Side-chain swaps in a minibinder against capsular synthesis regulator component B

The target was capsular synthesis regulator component B from Serratia.

Target sequence: MMTVLLPPHLAEKLTPNERMVLQALLNGQDLTTIAQRRNRNIRTVSNHKQRAMEKLGLNNNAMLYALAALLSPPLPQASPQQMQSLSPREHRVLAGLLQGKTVGAIAREQHKSIKTISLQKQRLMEKLRLCSAVDLFRSTPGQAQTLLANWGKVFKTSAG

Starting binder sequence: FSHMLTDEEFEREFERLAKEFSLNPAQYKYMKNRAKLLYAAYKKYAKGTNHTGNDLVDWLRALMQRFYGKQ

Folding the sequences together gives this model.
Amino acid sequence: MMTVLLPPHLAEKLTPNERMVLQALLNGQDLTTIAQRRNRNIRTVSNHKQRAMEKLGLNNNAMLYALAALLSPPLPQASPQQMQSLSPREHRVLAGLLQGKTVGAIAREQHKSIKTISLQKQRLMEKLRLCSAVDLFRSTPGQAQTLLANWGKVFKTSAG
Amino acid sequence: FSHMLTDEEFEREFERLAKEFSLNPAQYKYMKNRAKLLYAAYKKYAKGTNHTGNDLVDWLRALMQRFYGKQ
């Protein structure tokens, strides 16, 4: 597994705990694993994640996963056969995920339960042989770049 | 580089690194897109810090080594 390194100018903005949590997330670990390995309450880990993302201007998890993917070597794109194996519903879920939508947002839009969309996400990920949201964006780097198009730009209208 | 990189300095250092790692055209395009994004973040987030242009160049070298370095 390749280790993603946070650029030092971004790392400097974070506390040691925030940095460790964000680094683990960028390397594809989930909050539960991070909490267990750090012997910490999951709420504490989630707070460190939230603060780190806020400091770096990462507005949602899709931006975080897109950044991790851009800092990782690429994965091959899905083959035409793999893409054809997805049901129409799985294609719609995939499209929403690539646009940065949460499972909850996709569920609301499609008038389906979160449980239904989560299962469809699990199935499409298995069919594409992808293990994580980071890997999804590693195989679709153009979508990762799109999600991050304005990340790092200076905006005069922001409150300093 | 004891200062923040200018756009011209960034482009020159990227070209030097691309040559150092002998990137083919696909690898070059792939890395250039990442480097541009990270350079934009560097300009935004390095202000008021102790980081210099050398720190960014060293980080880019480390990234290329990780992606394309010999193992």
């Amino acid at each position: 597994m390749m280790t993603v390194l946070l650029p030092p100018h971004l790392a400097e903005k974070l506390t040691p705990n925030e940095r460790m949590v964000l680094q683990a997330l960028l390397n594809g670990q989930d909050l539960t694993t991070i909490a267990q390995r750090r012997n910490r309450n999951i709420r504490t880990v989630s707070n460190h994640k939230q603060r780190a993302m806020e400091k770096l201007g990462l507005n949602n998890n899709a931006m975080l996963y897109a950044l991790a993917a851009l800092l990782s070597p690429p994965l091959p794109q899905a083959s035409p056969q793999q893409m054809q194996s997805l049901s129409p519903r799985e294609h719609r879920v995939l499209a929403g995920l690539l646009q940065g939508k949460t499972v909850g947002a996709i569920a609301r839009e499609q008038h389906k339960s979160i449980k239904t969309i989560s299962l469809q996400k699990q199935r499409l990920m298995e069919k594409l042989r992808l293990c994580s949201a980071v890997d999804l964006f590693r195989s679709t780097p153009g979508q990762a770049q799109t999600l991050l198009a304005n990340w790092g730009k200076v905006f005069k209208t922001s409150a300093g | 580089f004891s200062h923040m990189l200018t756009d011209e300095e960034f482009e020159r250092e990227f070209e030097r690194l691309a040559k150092e790692f002998s990137l083919n055209p696909a690898q070059y395009k792939y890395m250039k897109n990442r480097a541009k994004l990270l350079y934009a973040a560097y300009k935004k987030y390095a202000k008021g810090t102790n980081h210099t242009g050398n720190d960014l160049v060293d980080w880019l070298r480390a990234l290329m080594q990780r992606f394309y370095g010999k193992q």

All structures here were computed, so every effect on binding is a prediction rather than a measurement.

In round 1, the binder swap Y45W was predicted to leave binding essentially unchanged. In helix 2, tyrosine had rested against target L10, K13 and L56 and hydrogen-bonded to the L56 backbone. Tryptophan lost that bond but also reached target K55 and F155, perhaps an even trade. The starting design remained the template, the best design so far and the base for further swaps.

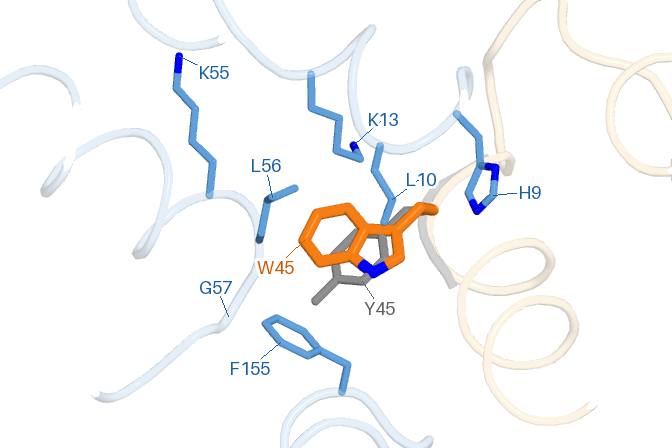
Y45W, with the old side chain in gray, the new one in orange, and target residues including L10, K13, L56 and F155 in blue. In every panel, a dashed line is a polar contact in that particular model; only those that persist from model to model count as bonds in the text.

Round 2 paired A40G with Y42W in helix 2, and expected affinity held steady. Glycine gave up a faint contact with target G152. Tryptophan lay against target H9 as tyrosine had, keeping a hydrogen bond made through the binder's backbone. Neither swap was kept.

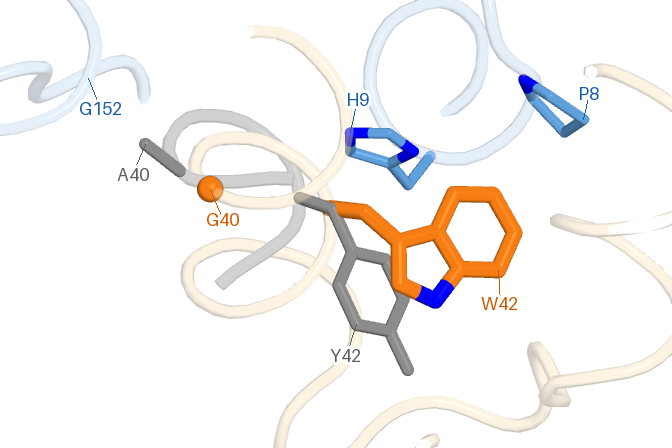
Y42W and A40G beside target P8, H9 and G152.

Round 3 tried Y30D in helix 2, which was predicted to boost binding greatly. Tyrosine had touched target P74 and P141 and bonded to the S72 backbone, whereas aspartate only grazed P74. However, binder R34, already bonded to the backbone of target L70, now also bonded to those of A69 and S72. Removing the ring may have made room for the arginine, with the negative charge helping to position it. This variant became the template.

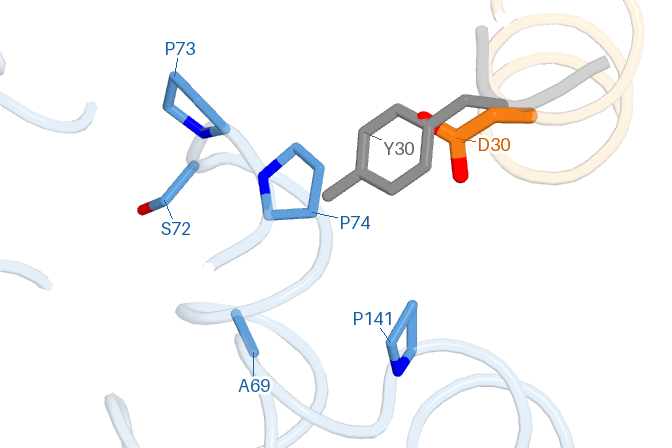
Y30D near target A69, S72, P74 and P141.

Round 4's swap, L63R in helix 3, gave a far poorer predicted binder and was dropped. Leucine had nestled against target L71, which arginine scarcely reached. A charged group probably suited this nonpolar spot badly.

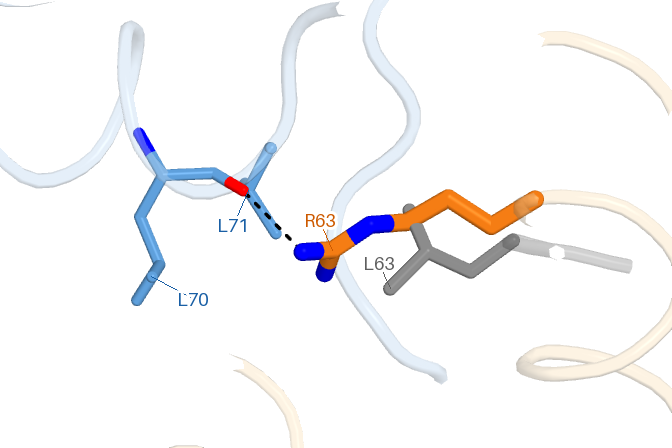
L63R opposite target L70 and L71.

In round 5, R34Q and A40M in helix 2 were predicted to destabilize the complex severely, and the template stood. The variant could not be placed reliably on the target, leaving its contacts unknown. Loss of the arginine's hydrogen bonds was a plausible cause, though the methionine could have contributed.

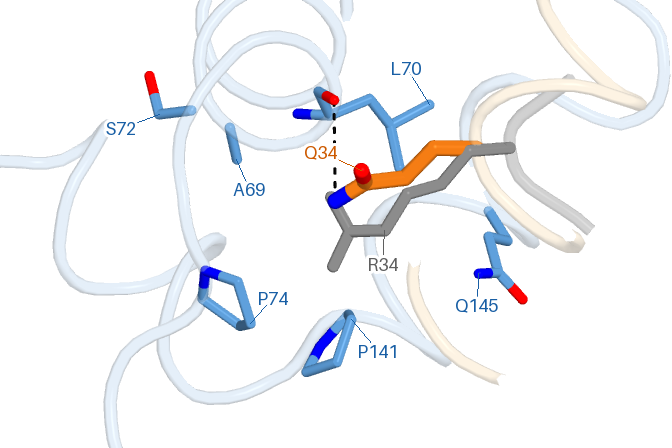
R34Q with target A69, L70 and S72.

Round 6 introduced R66Q in helix 3, a swap expected to enhance affinity. Glutamine kept the hydrogen bond to the target's T3 backbone and the contact with L5, while letting go of M2. Binder W59 also gained contact with target L5, so the shorter, neutral side chain may have let this region settle closer. Q66 joined the template.

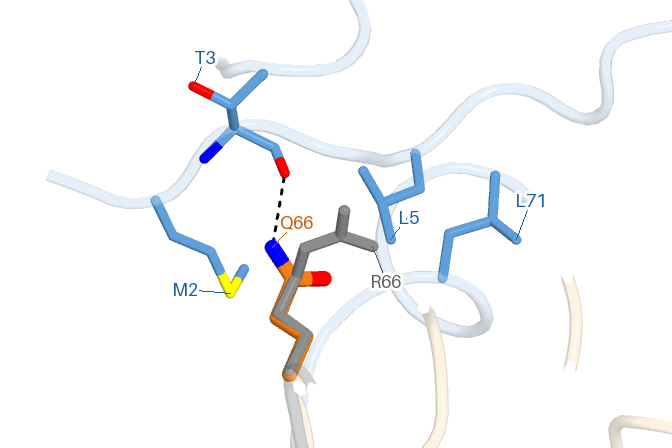
R66Q alongside target M2, T3 and L5.

With W59I in helix 3, round 7 was predicted to diminish binding sharply. Tryptophan had spanned target L5, P7, P8 and L71 and bonded to the L5 backbone. Isoleucine retained only the prolines, suggesting that it was too small to cover this nonpolar patch. The template kept W59.

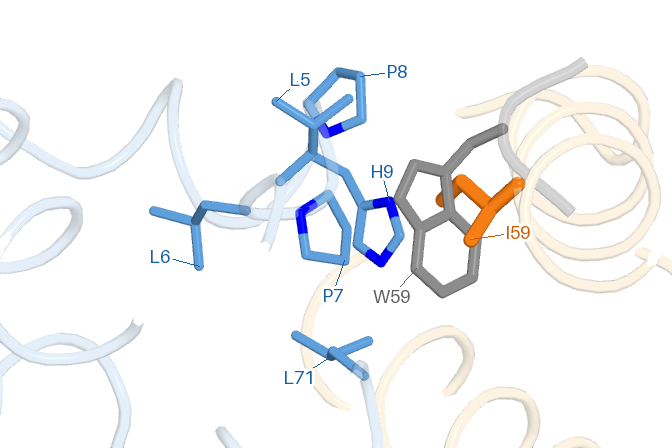
W59I among target L5, P7, P8 and L71.

Round 8 combined A41S and Y45F in helix 2, T49G in the following loop and F67M in helix 3, yielding a poorer predicted binder. Serine added a hydrogen bond to target H9, while phenylalanine lacked the tyrosine's bond to target L56. Glycine nearly lost touch with target E12, and methionine gave up target L71 and S72. The cost could not be assigned to any one swap, and the set was discarded.

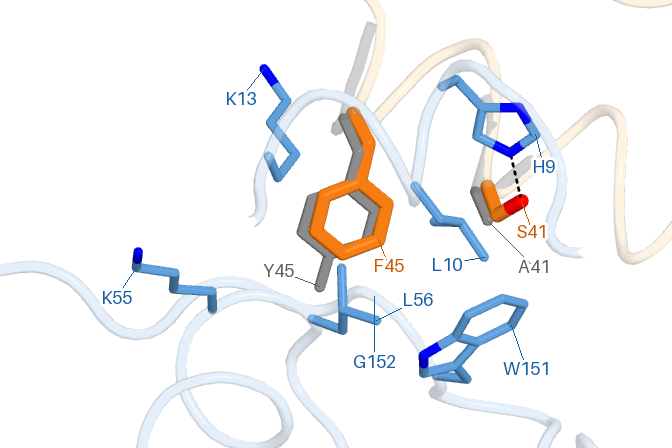
Y45F and A41S with target H9, L10, K13, L56 and W151.

In round 9, R34N and K44S in helix 2 were expected to reduce affinity substantially, and neither was retained. Asparagine bonded to target Q145 and the L70 backbone but lost the bonds to A69 and S72. Serine found the backbone of target G152. The likelier problem was that a short amide could not span the backbone stretch held by arginine, although the swaps were not separated.

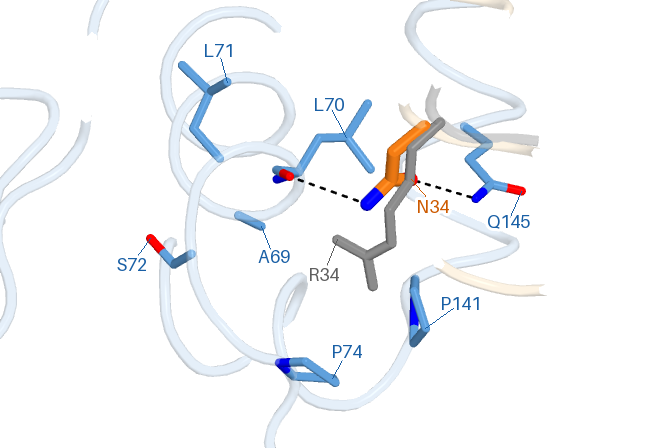
R34N near target A69, L70, S72 and Q145.

Round 10 made R34W and A46N in helix 2, and the result was a much poorer predicted binder. Modeling gave no dependable arrangement of the complex. Tryptophan presumably could not reproduce the arginine's hydrogen bonds, and asparagine may have disturbed the alanine's contact with target H9. The template was unchanged.

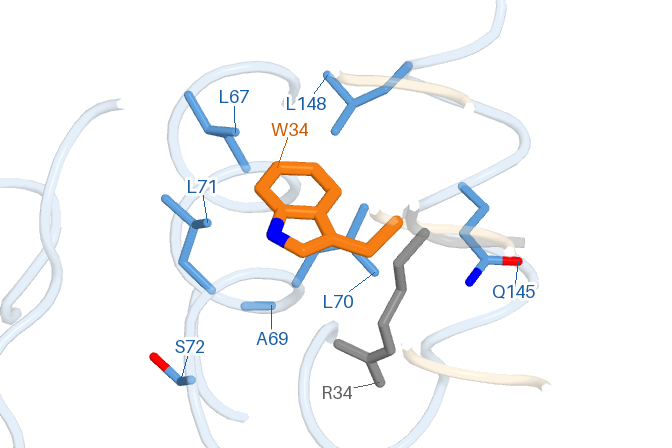
R34W beside target A69, L70, L71 and S72.

Round 11 joined Y45F in helix 2 with L56F in helix 3, a pair predicted to stabilize the complex. Without its hydroxyl, residue 45 no longer bonded to the backbone of target L56, but the ring kept its neighbors and added target H9, W151 and G152, along with F155. Binder F56 made no lasting target contact. A better seat for F45 could explain the gain, though an effect of F56 within the binder was also possible. Both entered the template.

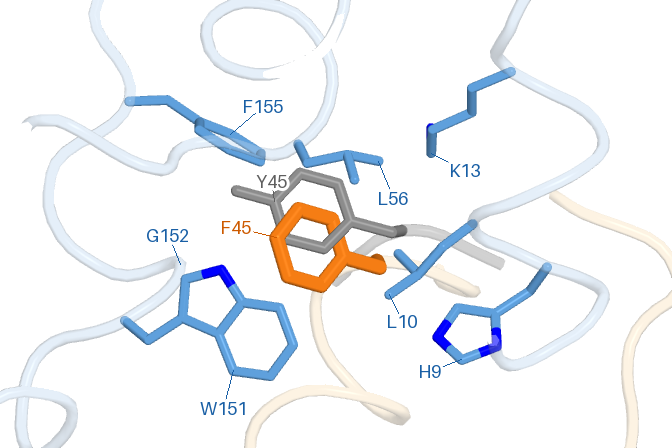
Y45F among target H9, L10, K13, L56, W151 and F155.

Round 12 brought A26E, L37I and K44P in helix 2 together with H51V in the loop, with no clear change in predicted binding. Residue 26 stayed off the interface, isoleucine lost target L148, and proline only brushed target G152. Valine exchanged a hydrogen bond to target E12 for contact with P8. Gains and losses may have canceled, and the template stayed.

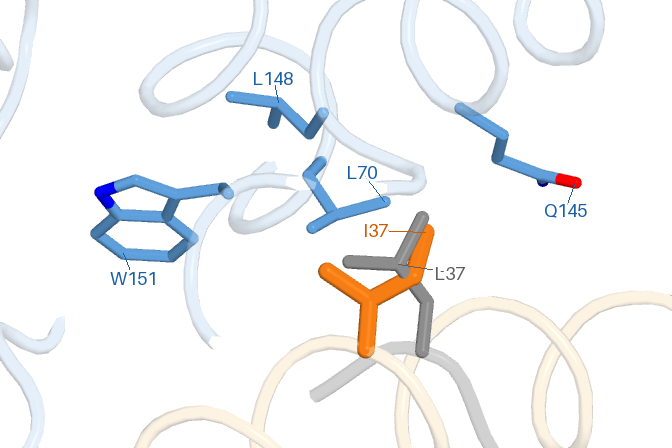
L37I facing target L70, Q145, L148 and W151.

In round 13, the helix 2 swaps Y42R and K44M were predicted to diminish binding and were set aside. Residue 42 still lay against target H9, and residue 44 against target G152, so the contacts did not explain the decline.

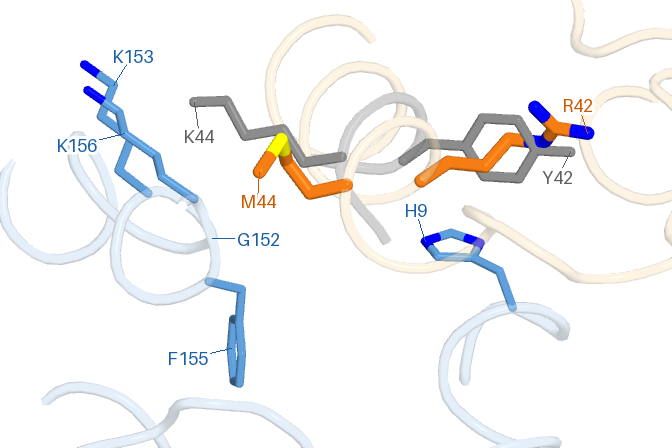
K44M and Y42R near target H9, G152 and K153.

Round 14 grouped N33D, L38P and A41V in helix 2 with F67L in helix 3, and was predicted to destabilize the complex markedly. Contacts at positions 33 and 41 changed little, but proline lost target L71, leucine lost target L71 and P74, and binder R34 released target A69. Proline tends to distort helices, making it a suspect, though its effect was not isolated. None was carried forward.

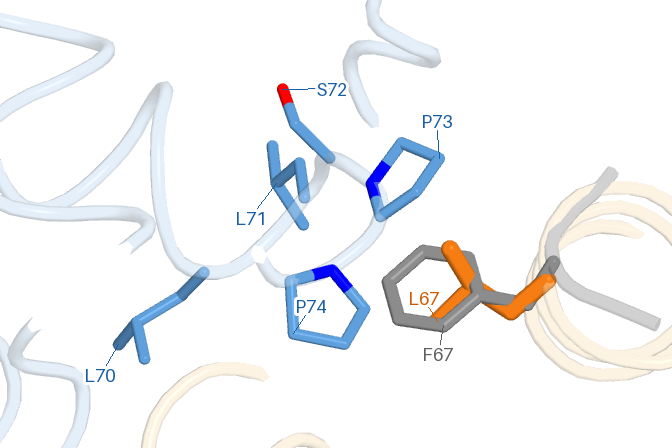
F67L beside target L71, S72, P73 and P74.

Round 15 tested W59Y in helix 3, which left expected affinity about level and the template as it was. Tyrosine lost target L71 but preserved the contacts with L5, P7 and P8 and the bond to the L5 backbone. Compared with isoleucine, an aromatic ring able to reach L5 appeared to be an adequate substitute.

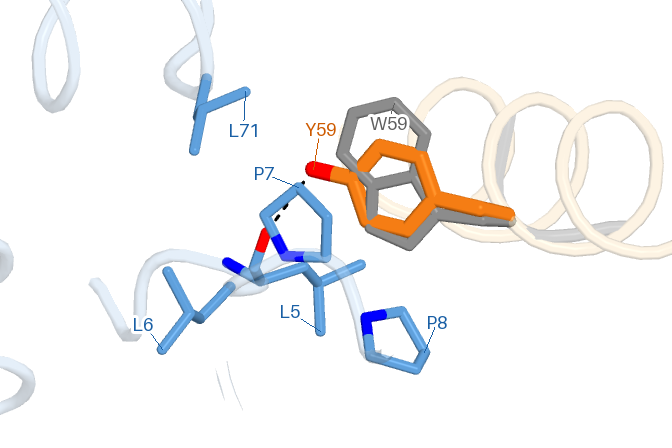
W59Y with target L5, P7, P8 and L71.

In round 16, H51V in the loop and F67M in helix 3 were expected to reduce affinity, so the pair was dropped. Valine lost the histidine's hold on target E12 and only skimmed H9, while methionine fell short of target P74. Either loss could have mattered, though every variant replacing binder F67 had fared worse.

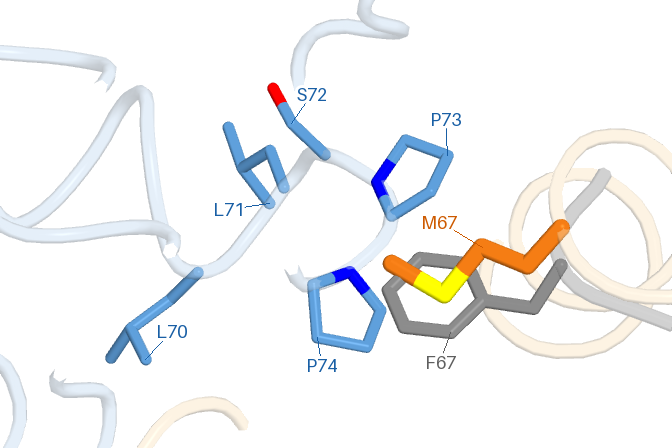
F67M opposite target L71, S72, P73 and P74.

Round 17 combined Y28K and A41S in helix 2, H51V in the loop and W59F in helix 3, producing a better predicted binder. Residue 28 remained off the interface. Serine stayed against target W151, and its hydroxyl offered a hydrogen bond to target H9. Valine touched target P8, H9 and E12, and phenylalanine covered target L5, P7 and P8, each without its predecessor's hydrogen bond. A41S and H51V had also appeared in poorer variants, so the credit belonged to the combination, which became the template.

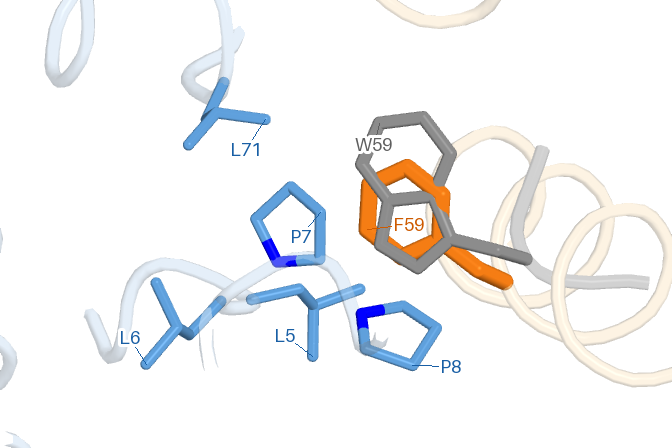
W59F alongside target L5, P7, P8 and L71.

Round 18 paired L38M in helix 2 with D55V in helix 3, and was predicted to diminish binding greatly. Leucine had sat against target L70 and L71, and aspartate had lightly touched target P8. With no trustworthy model of the new complex, the cause remained unclear. Neither swap was kept.

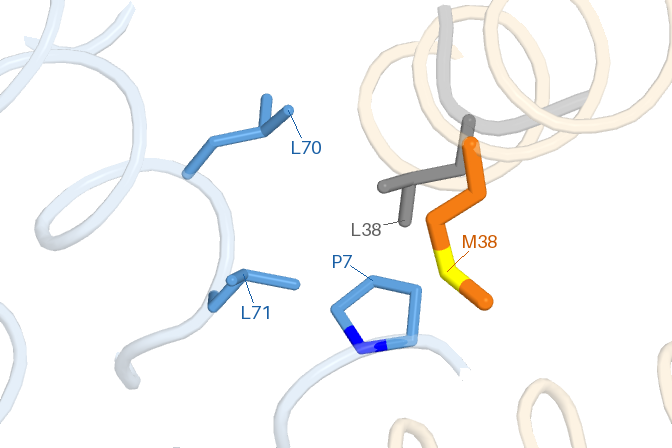
L38M, laid onto the template's pose, near target P7, L70 and L71.

The best design overall came from round 17. It carried Y28K, Y30D, A41S, Y45F, H51V, L56F, W59F and R66Q, and was a far better predicted binder than the start.

Final binder sequence: FSHMLTDEEFEREFERLAKEFSLNPAQKKDMKNRAKLLYASYKKFAKGTNVTGNDFVDFLRALMQQFYGKQ

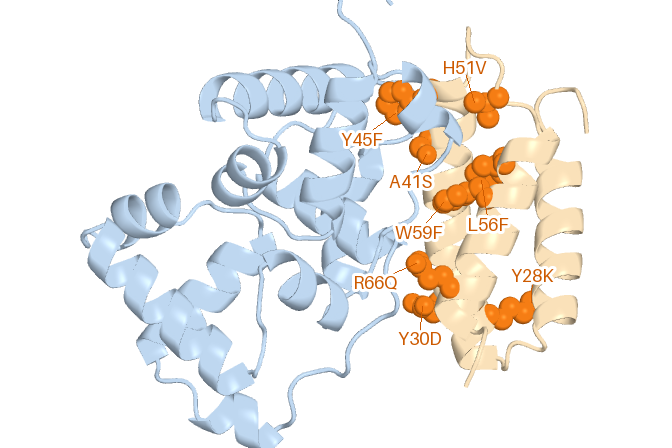
The whole final complex, with the target in pale blue, the binder in pale orange, and side chains that differ from the start as orange spheres.

Against this target, the predictions favored arginine at binder position 34, bonding to the backbone of target A69, L70 and S72, with aspartate rather than tyrosine nearby at 30. They favored leucines at binder 38 and 63 against target L71, and aromatic rings at 45 against target L10 and L56, at 59 across target L5, P7 and P8, and at 67 along target L71 to P73. Glutamine suited binder 66, beside the target's T3 backbone. Serine at binder 41 and valine at 51 fitted around target H9, though they were only assessed alongside other swaps.

The clearest things to avoid were arginine at binder 63 and isoleucine in place of the ring at 59. On the less direct evidence of combined swaps, the predictions also disfavored replacing binder R34, L38 or F67.